Client: The target is an ACT domain-containing protein from Spirosoma: MHTSLISSQSDAKELVAHVTYQIAGFDRLNFVSDITNTIPQDEGYTIRALAFEGDGIQASGLLTVQMQEEHRLNGFLVQRLRSVRGMVSVREV

The starting nanobody, numbered sequentially along its chain, is: EVQLLESGGGEVQPGGSLRLSCAASGFTFSNYYMSWYRQAPGKQREWVSTILLSGSTVYAESVKGRFTISRDNAKNTLYLQMSSLRAEDTAVYYCAKWRGVHGLSNDPVDSWGQGTLVTVKP

The predicted pose of the binder on its target:
Amino acid sequence: MHTSLISSQSDAKELVAHVTYQIAGFDRLNFVSDITNTIPQDEGYTIRALAFEGDGIQASGLLTVQMQEEHRLNGFLVQRLRSVRGMVSVREV
Amino acid sequence: EVQLLESGGGEVQPGGSLRLSCAASGFTFSNYYMSWYRQAPGKQREWVSTILLSGSTVYAESVKGRFTISRDNAKNTLYLQMSSLRAEDTAVYYCAKWRGVHGLSNDPVDSWGQGTLVTVKP
Repeated sequence: MHTSLISSQSDAKELVAHVTYQIAGFDRLNFVSDITNTIPQDEGYTIRALAFEGDGIQASGLLTVQMQEEHRLNGFLVQRLRSVRGMVSVREV
Repeated sequence: EVQLLESGGGEVQPGGSLRLSCAASGFTFSNYYMSWYRQAPGKQREWVSTILLSGSTVYAESVKGRFTISRDNAKNTLYLQMSSLRAEDTAVYYCAKWRGVHGLSNDPVDSWGQGTLVTVKP
């Protein structure tokens, strides 16, 4: 049985993903604000959770972004996050 | 030597609750982020939740609203309160310790427990 019509509607709903990134970098003024400013929230990305802590040397944490699945697959956001000054690692969980 | 020992797994009916514990030793527990992961048979290990030093928590979307991670630094113990359990939650649950200060790397977890089995009856 083909479910193309139902699959299309279900696929549209499943095209929205919640992606969590484990992020670590050098602790500095505006590190976290630079991360949040990298997320193009007017282009279909929404920050759903943000939890970061720093000790004056390192800052690490988690960022959850809601996005279209197509955007997750093309790696666009990961490349932008890796370009933030002081960034060491960005990993999707 | 870092040791992480999970307990509290068992069989439960759908809609039921369980509380998992992870007894930690061999490191200064309060200085590290701690996580829960789980692995169902034949599947890859998946992230469940992380608790930060301040007590801030983050959850995988599939468990948000049903699971609560917490820690007791005085007892060196990490917890996972699971409620509204479903068959899909059946897995071995693992306690995980993050790397400490100065340990920047691509893999944030450096230590794993041996796991505790949670079975949600169909």

Consultant: Every structure and every effect on binding here is computed rather than measured, reflecting how a structure prediction model judges the interface.

Client: The first mutant pairs Y33F in CDR1 with L104T in CDR3. What happens?

Consultant: The binder's Y33 rests against target E53 and S60 and hydrogen-bonds to their backbone, while L104 lies against target F26, Q58 and V88. Predicted affinity decreases sharply. No reliable pose emerges. Losing the tyrosine hydroxyl or the leucine's hydrophobic bulk could each be responsible.

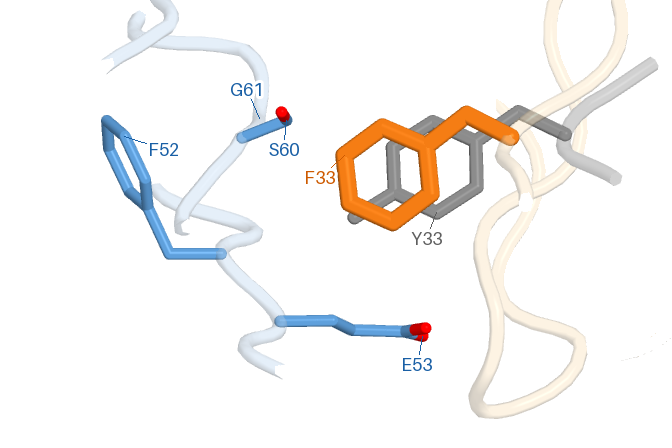
Y33F is shown near target F52, E53, S60 and G61, with the old side chain gray, the new one orange and target residues blue. Dashes in these pictures mark polar contacts in a single prediction; the text counts only contacts that most of the models share.

Client: And Y33F with H102G in CDR3?

Consultant: H102 hydrogen-bonds through its backbone to target Q58. This mutant scores far below the start, and its placement is uncertain. The missing hydroxyl is again a suspect, although glycine may also loosen the loop.

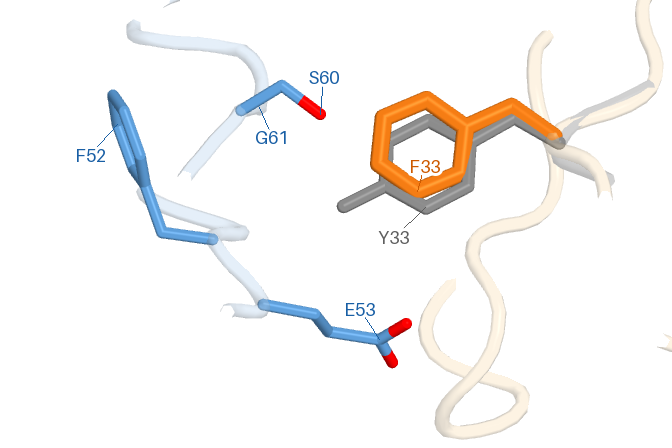
Y33F is overlaid on the earlier pose beside target F52, E53, S60 and G61.

Client: What about R99Y and V101P, both in CDR3?

Consultant: R99 has no lasting target contact, and V101 only grazes target D55 and Q58. Computed binding goes up, making this the best design so far, and both changes carry forward. Y99 finds no steady partner, and P101 just brushes target Q58 and S60. Y33 stops packing against target E53, and the hydrogen bonds from Y37 to target Q22 and H102 to target Q58 disappear. The contacts don't explain the gain; proline may help shape the loop.

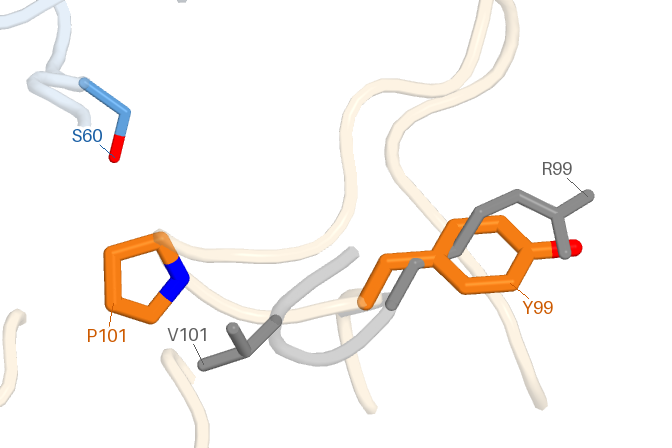
V101P and R99Y are shown with target S60, the old binder overlaid on the new pose.

Client: How do L52Y and S54V in CDR2 fare?

Consultant: L52 sits against target A51 and E53, and S54 hydrogen-bonds to that glutamate through both backbone and side chain. Predicted affinity decreases greatly from the best design so far. There is no dependable pose, but tyrosine may crowd the target strand, and valine lacks serine's hydroxyl.

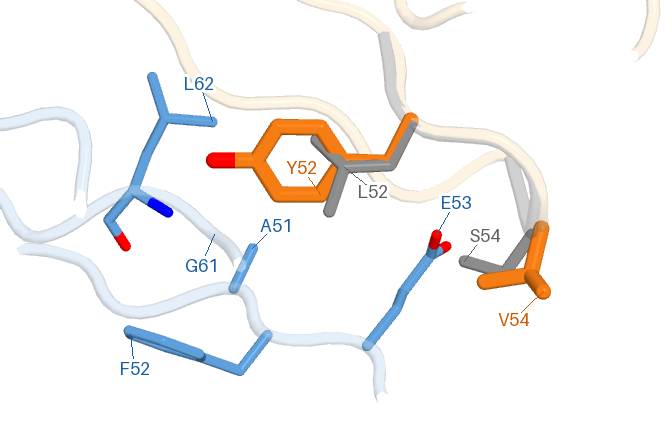
L52Y and S54V are overlaid on the earlier pose near target A51, F52, E53, G61 and L62.

Client: Suppose Y33F comes with S105V in CDR3?

Consultant: Y33 now hydrogen-bonds to target S60, and the backbone of S105 to target S89. Computed binding goes down steeply, leaving the pose unresolved. Valine might distort the loop, but the recurring loss with Y33F points toward the hydroxyl.

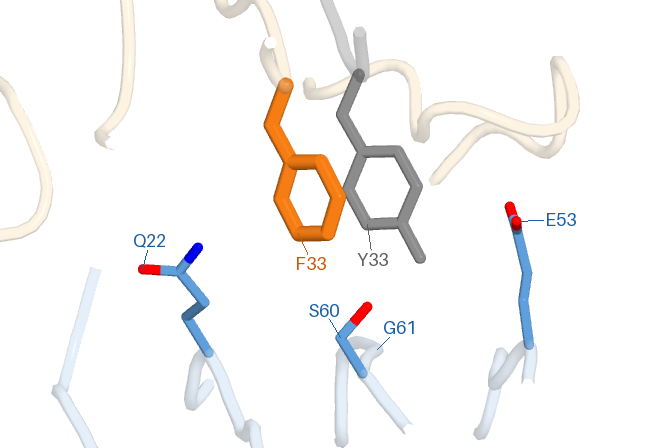
Y33F appears with target Q22, E53, S60 and G61.

Client: What do Y33L and S54D do?

Consultant: They replace the binder's hydrogen-bond partners for target S60 and E53, respectively. The mutant scores far below the best design so far and has no convincing placement. Leucine's side chain cannot hydrogen-bond, and aspartate would plausibly repel the target glutamate.

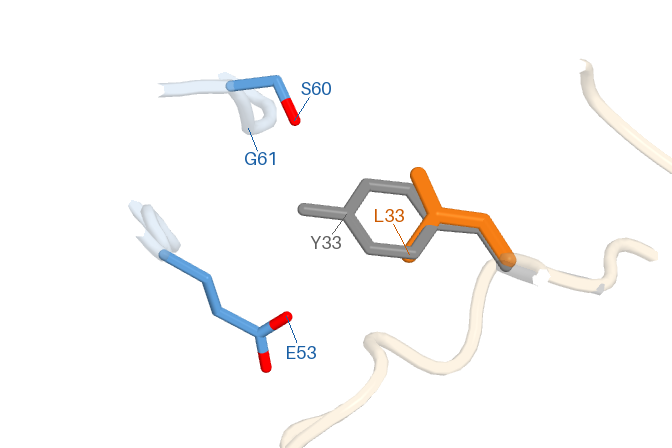
Y33L is overlaid on the earlier pose beside target E53, S60 and G61.

Client: And H102S with L104N?

Consultant: Here H102 leans on target D55, and L104 on target A24, Q58 and V88. There is a large decrease in predicted affinity. The pose is uncertain, though a smaller residue at 102 and a polar one at 104 would probably cover this partly hydrophobic patch poorly.

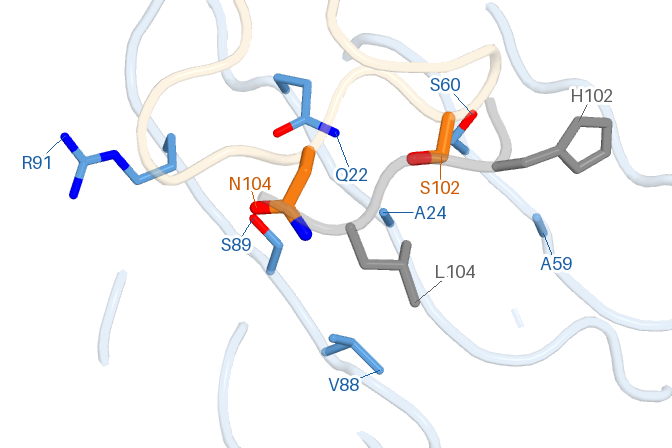
L104N and H102S are overlaid on the earlier pose near target residues including A24, V88 and S89.

Client: What follows from L53R in CDR2 and G103S in CDR3?

Consultant: L53 hydrogen-bonds to target E53 through its backbone, and G103 skims target Q58. Predicted affinity increases, so this becomes the best design so far. R53 lies against target E53 and forms a salt bridge with it. The backbones of S103 and S105 bond to target R91, with S105 leaving target S89. Y33 gains packing against target E53 and L62, while L104 loses it at target Q58 and V88. Charge pairing is a plausible reason, but the rearranged CDR3 may contribute too.

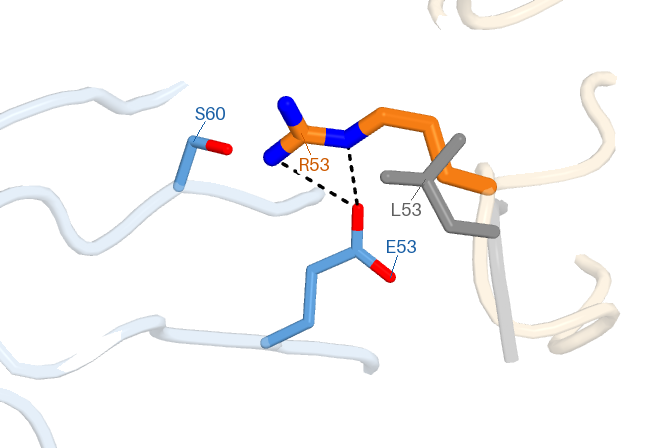
L53R appears with target E53 and S60.

Client: How about H102L and P108E in CDR3?

Consultant: H102 now rests on target Q58 and hydrogen-bonds to it, while P108 lightly touches target Q22, R91, E92 and V93. Computed binding goes down. L102 merely grazes target Q58, E108 brushes target R91 without a salt bridge, and S105 loses its bond to that arginine. The lost polar contacts may account for the drop.

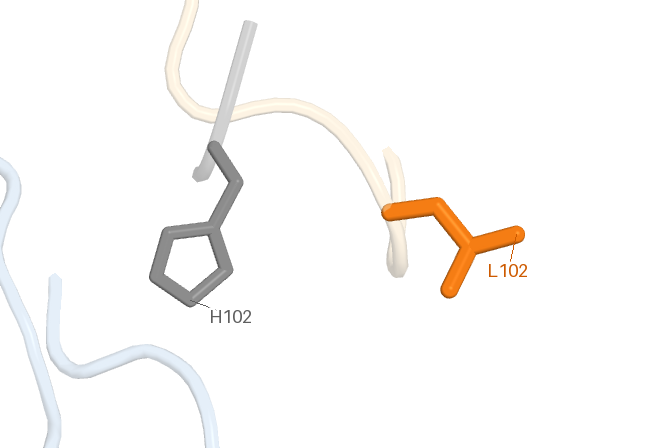
H102L is shown with the old binder overlaid on the new pose and no target residue close enough to draw.

Client: What happens with Y33H and S103A?

Consultant: Y33 now hydrogen-bonds to target E53, S60 and G61 and contacts target L62, while the S103 backbone bonds to target R91. This pair scores far below the best design so far. The pose shifts: H33 still reaches target E53 and S60 but loses G61 and L62, and neither A103 nor S105 bonds to target R91. Histidine may be too short to stand in for tyrosine.

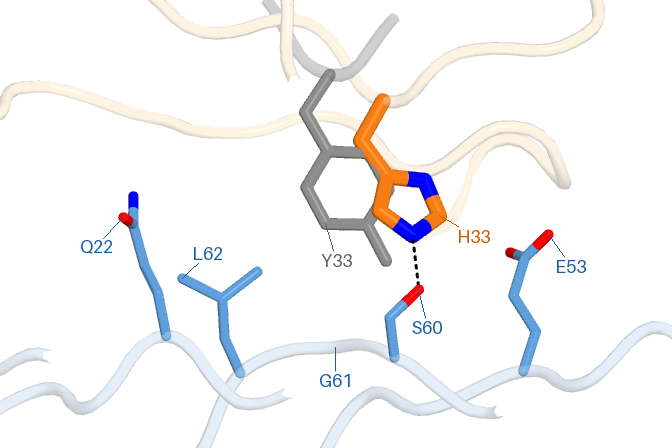
Y33H appears with target Q22, E53, S60, G61 and L62.

Client: And V58N in CDR2 with N106Q in CDR3?

Consultant: The binder's V58 sits against target L62, and N106 hardly reaches target R91. Predicted affinity decreases. The binder adopts a different pose, with N58 against target L50, A51 and F52, bonding to the F52 backbone, and the Q106 backbone bonding to target T20. These new bonds apparently don't make up for leaving the earlier arrangement and its hydrophobic contact.

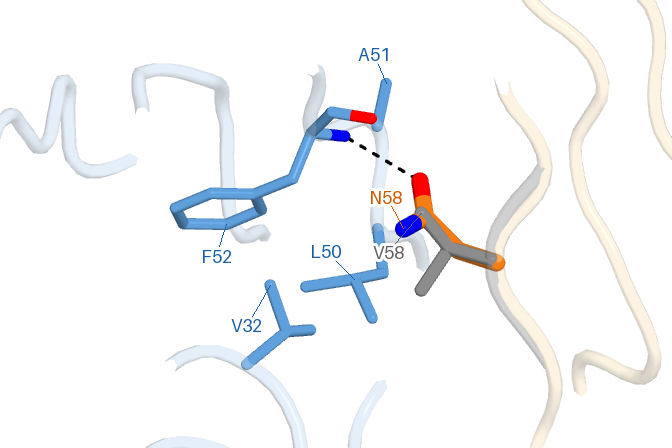
V58N is shown near target V32, L50, A51 and F52, the old binder overlaid on the new pose.

Client: What about Y33P with P101L?

Consultant: Y33 holds its hydrogen-bond network around target S60, while P101 skims target A24, Q58, S60 and S89. Computed binding goes down sharply. In a shifted pose, L101 settles against target G25 and Q58, but P33 scarcely reaches target E53 and S60. Losing the tyrosine network likely outweighs the added packing.

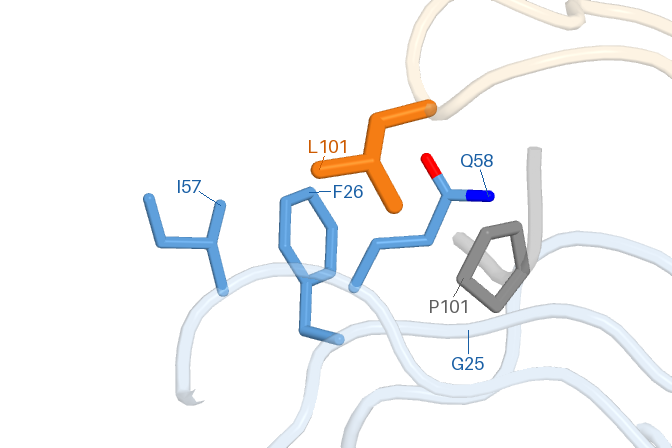
P101L is shown near target G25, F26, I57 and Q58, the old binder overlaid on the new pose.

Client: And Y33T with R53L?

Consultant: Both old residues engage target E53, Y33 by hydrogen bonding and R53 by a salt bridge. The result scores far below the best design so far, with no trustworthy pose. Threonine's hydroxyl probably cannot reach as far as tyrosine's, and leucine gives up the charge pairing.

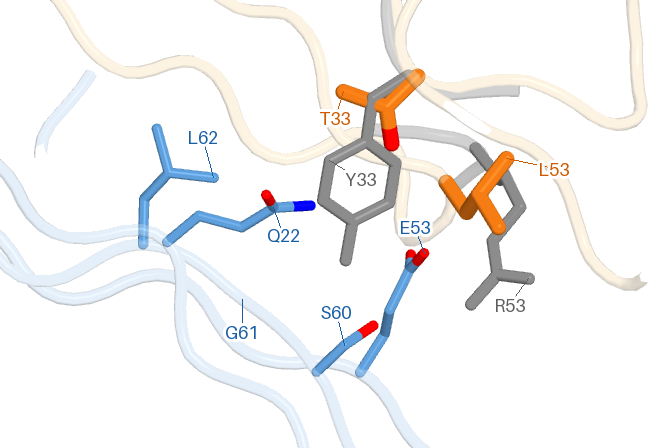
Y33T and R53L are overlaid on the earlier pose near target Q22, E53, S60, G61 and L62.

Client: How do H102N and P108Y compare?

Consultant: H102 bonds to target Q58, and P108 lies loosely by target Q22 and R91 through V93. Predicted affinity decreases substantially. Y108 presses against target R91, but S105 loses its bond there, and N102 only brushes target Q58. Asparagine may be a poor substitute for the histidine ring, or the bulky tyrosine may displace the loop.

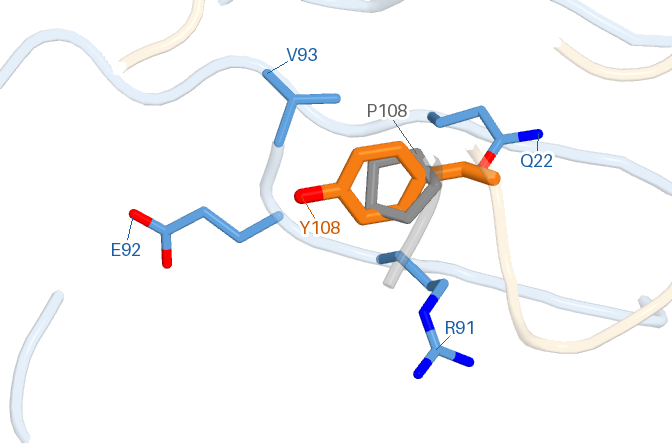
P108Y appears with target Q22, R91, E92 and V93.

Client: What comes of Y33R and P101G?

Consultant: Y33 bonds to target E53, S60 and G61, and P101 makes glancing contacts nearby. Computed binding goes down by a wide margin, and no pose is well defined. Flexible arginine may not reproduce the aromatic ring's fit, while glycine could relax a loop that proline restrains.

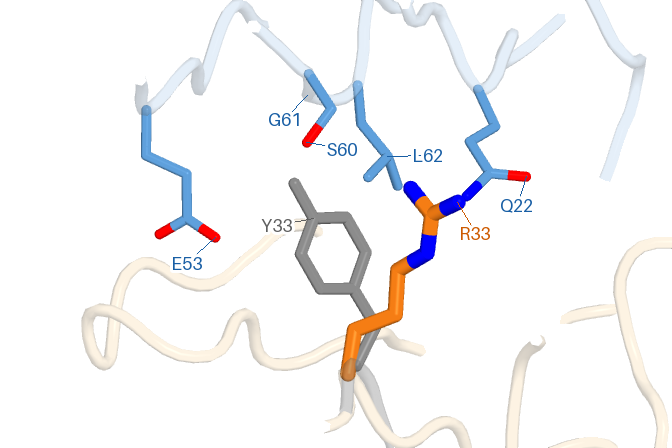
Y33R is overlaid on the earlier pose near target Q22, E53, S60, G61 and L62.

Client: And S56Y in CDR2 with S103D?

Consultant: S56 grazes target A51, and the S103 backbone bonds to target R91. This mutant scores far below the best design so far. Y56 now rests on target A51, P108 gains packing at target Q22 and R91, and the D103 backbone bonds to target Q58 instead. That switch may be costly, but the contacts don't clearly explain so large a drop.

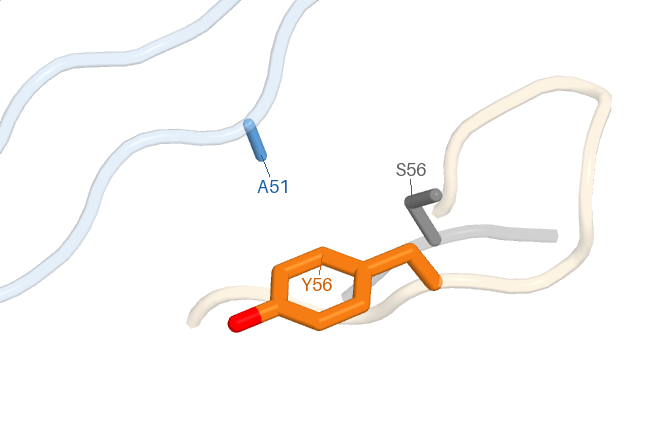
S56Y appears with target A51.

Client: What about G100P and S103E in CDR3?

Consultant: G100 has no stable target contact, while S103 has its backbone bond to target R91. Computed binding goes up, and both changes enter the best design so far. E103 keeps that bond, and P100 brushes the same arginine. In CDR2, L52 gains contact with target L62, R53 bonds to target S60, and S54 packs against target E53 as Y33 ceases to. Proline may stiffen the loop, and glutamate may suit the nearby positive charge, though no salt bridge to target R91 appears. Neither change can be credited alone.

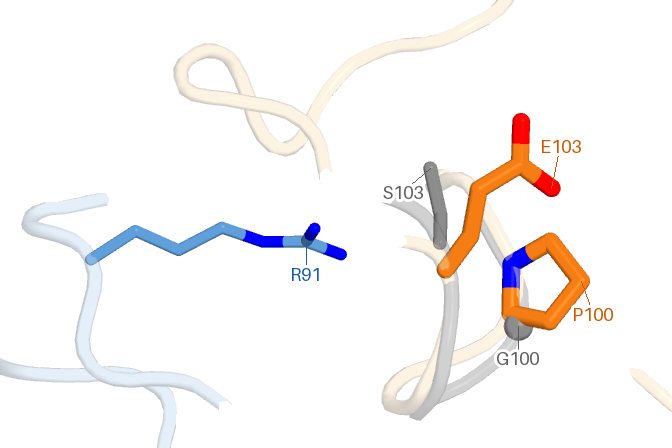
S103E and G100P appear with target R91.

Client: How do L52G and Y99N fare?

Consultant: L52 spans target A51, E53 and L62, whereas Y99 only skims target Q22 and R91. Predicted affinity decreases steeply, and the binder has no reliable placement. Glycine probably leaves a gap over the hydrophobic patch, though Y99 might also support the loop.

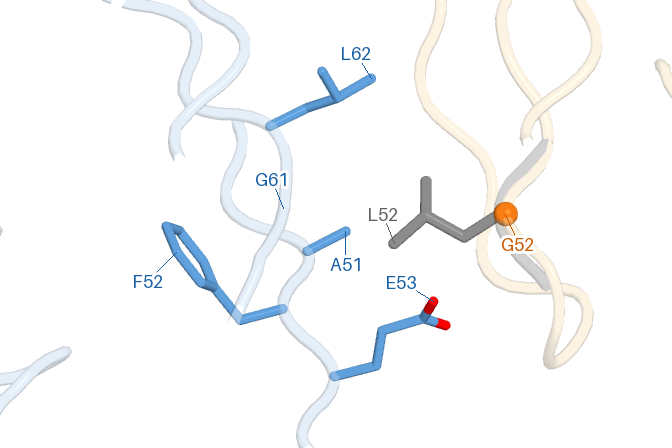
L52G is overlaid on the earlier pose near target A51, F52, E53, G61 and L62.

Client: And W98M with H102S, both in CDR3?

Consultant: W98 covers target Q22, L62 and V93. H102 nestles among target A24, G25, Q58 and V88, bonding to the backbone of target G25 and A59. The mutant scores below the best design so far. M98 retains only target V93, and S102 just grazes target Q58. New backbone bonds from Y99 to target Q22 and R91 seem insufficient to replace what the rings provide.

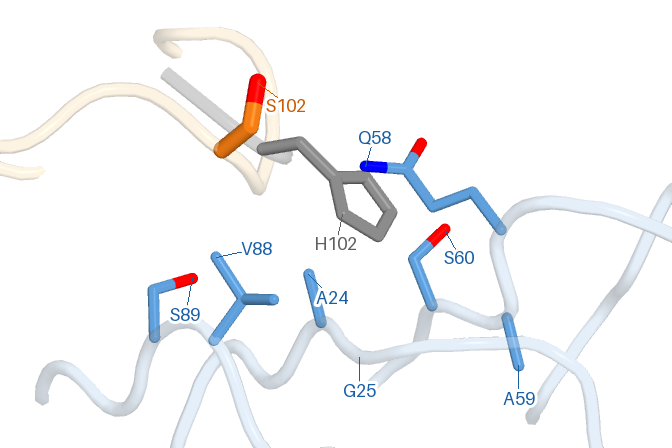
H102S appears with target residues including A24, G25, Q58, A59 and V88.

Client: Which design is best overall?

Consultant: The one carrying L53R, R99Y, G100P, V101P and G103E relative to the start. It scores far above the start, and its interface is confidently predicted: EVQLLESGGGEVQPGGSLRLSCAASGFTFSNYYMSWYRQAPGKQREWVSTILRSGSTVYAESVKGRFTISRDNAKNTLYLQMSSLRAEDTAVYYCAKWYPPHELSNDPVDSWGQGTLVTVKP

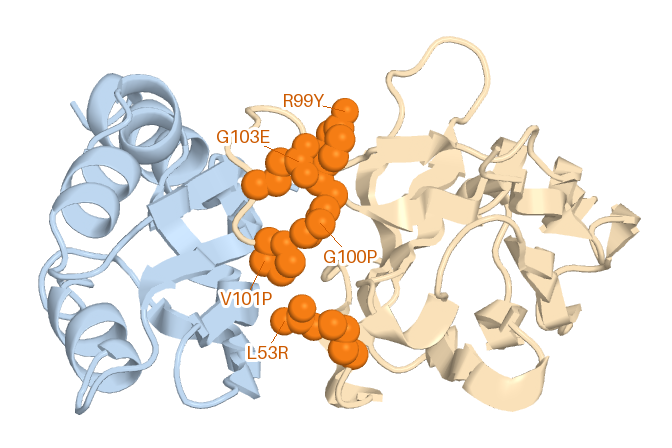
The whole final complex shows the target pale blue, the binder pale orange and side chains that differ from the start as orange spheres.

Client: What does this target want from a binder?

Consultant: The predictions favor hydrogen bonds to its exposed strands alongside hydrophobic cover for target L62. They favor tyrosine at binder position 33, reaching target S60 and G61. Every mutant replacing it scores far lower, though each carries a second change. In CDR2, they favor leucine at 52 and valine at 58 for packing, with arginine at 53 and serine at 54 meeting target E53.

In CDR3, the preferred pattern is a broad aromatic W98, a histidine at 102 that both packs and hydrogen-bonds, prolines at 100, 101 and 108, and backbone bonds from 103 and 105 to target R91. Since the changes come in pairs, these individual preferences remain inferences. The predictions argue against removing the Y33 hydroxyl, greatly resizing L52, placing negative charge beside target E53, or trading away the W98 and H102 rings, even when new contacts appear elsewhere.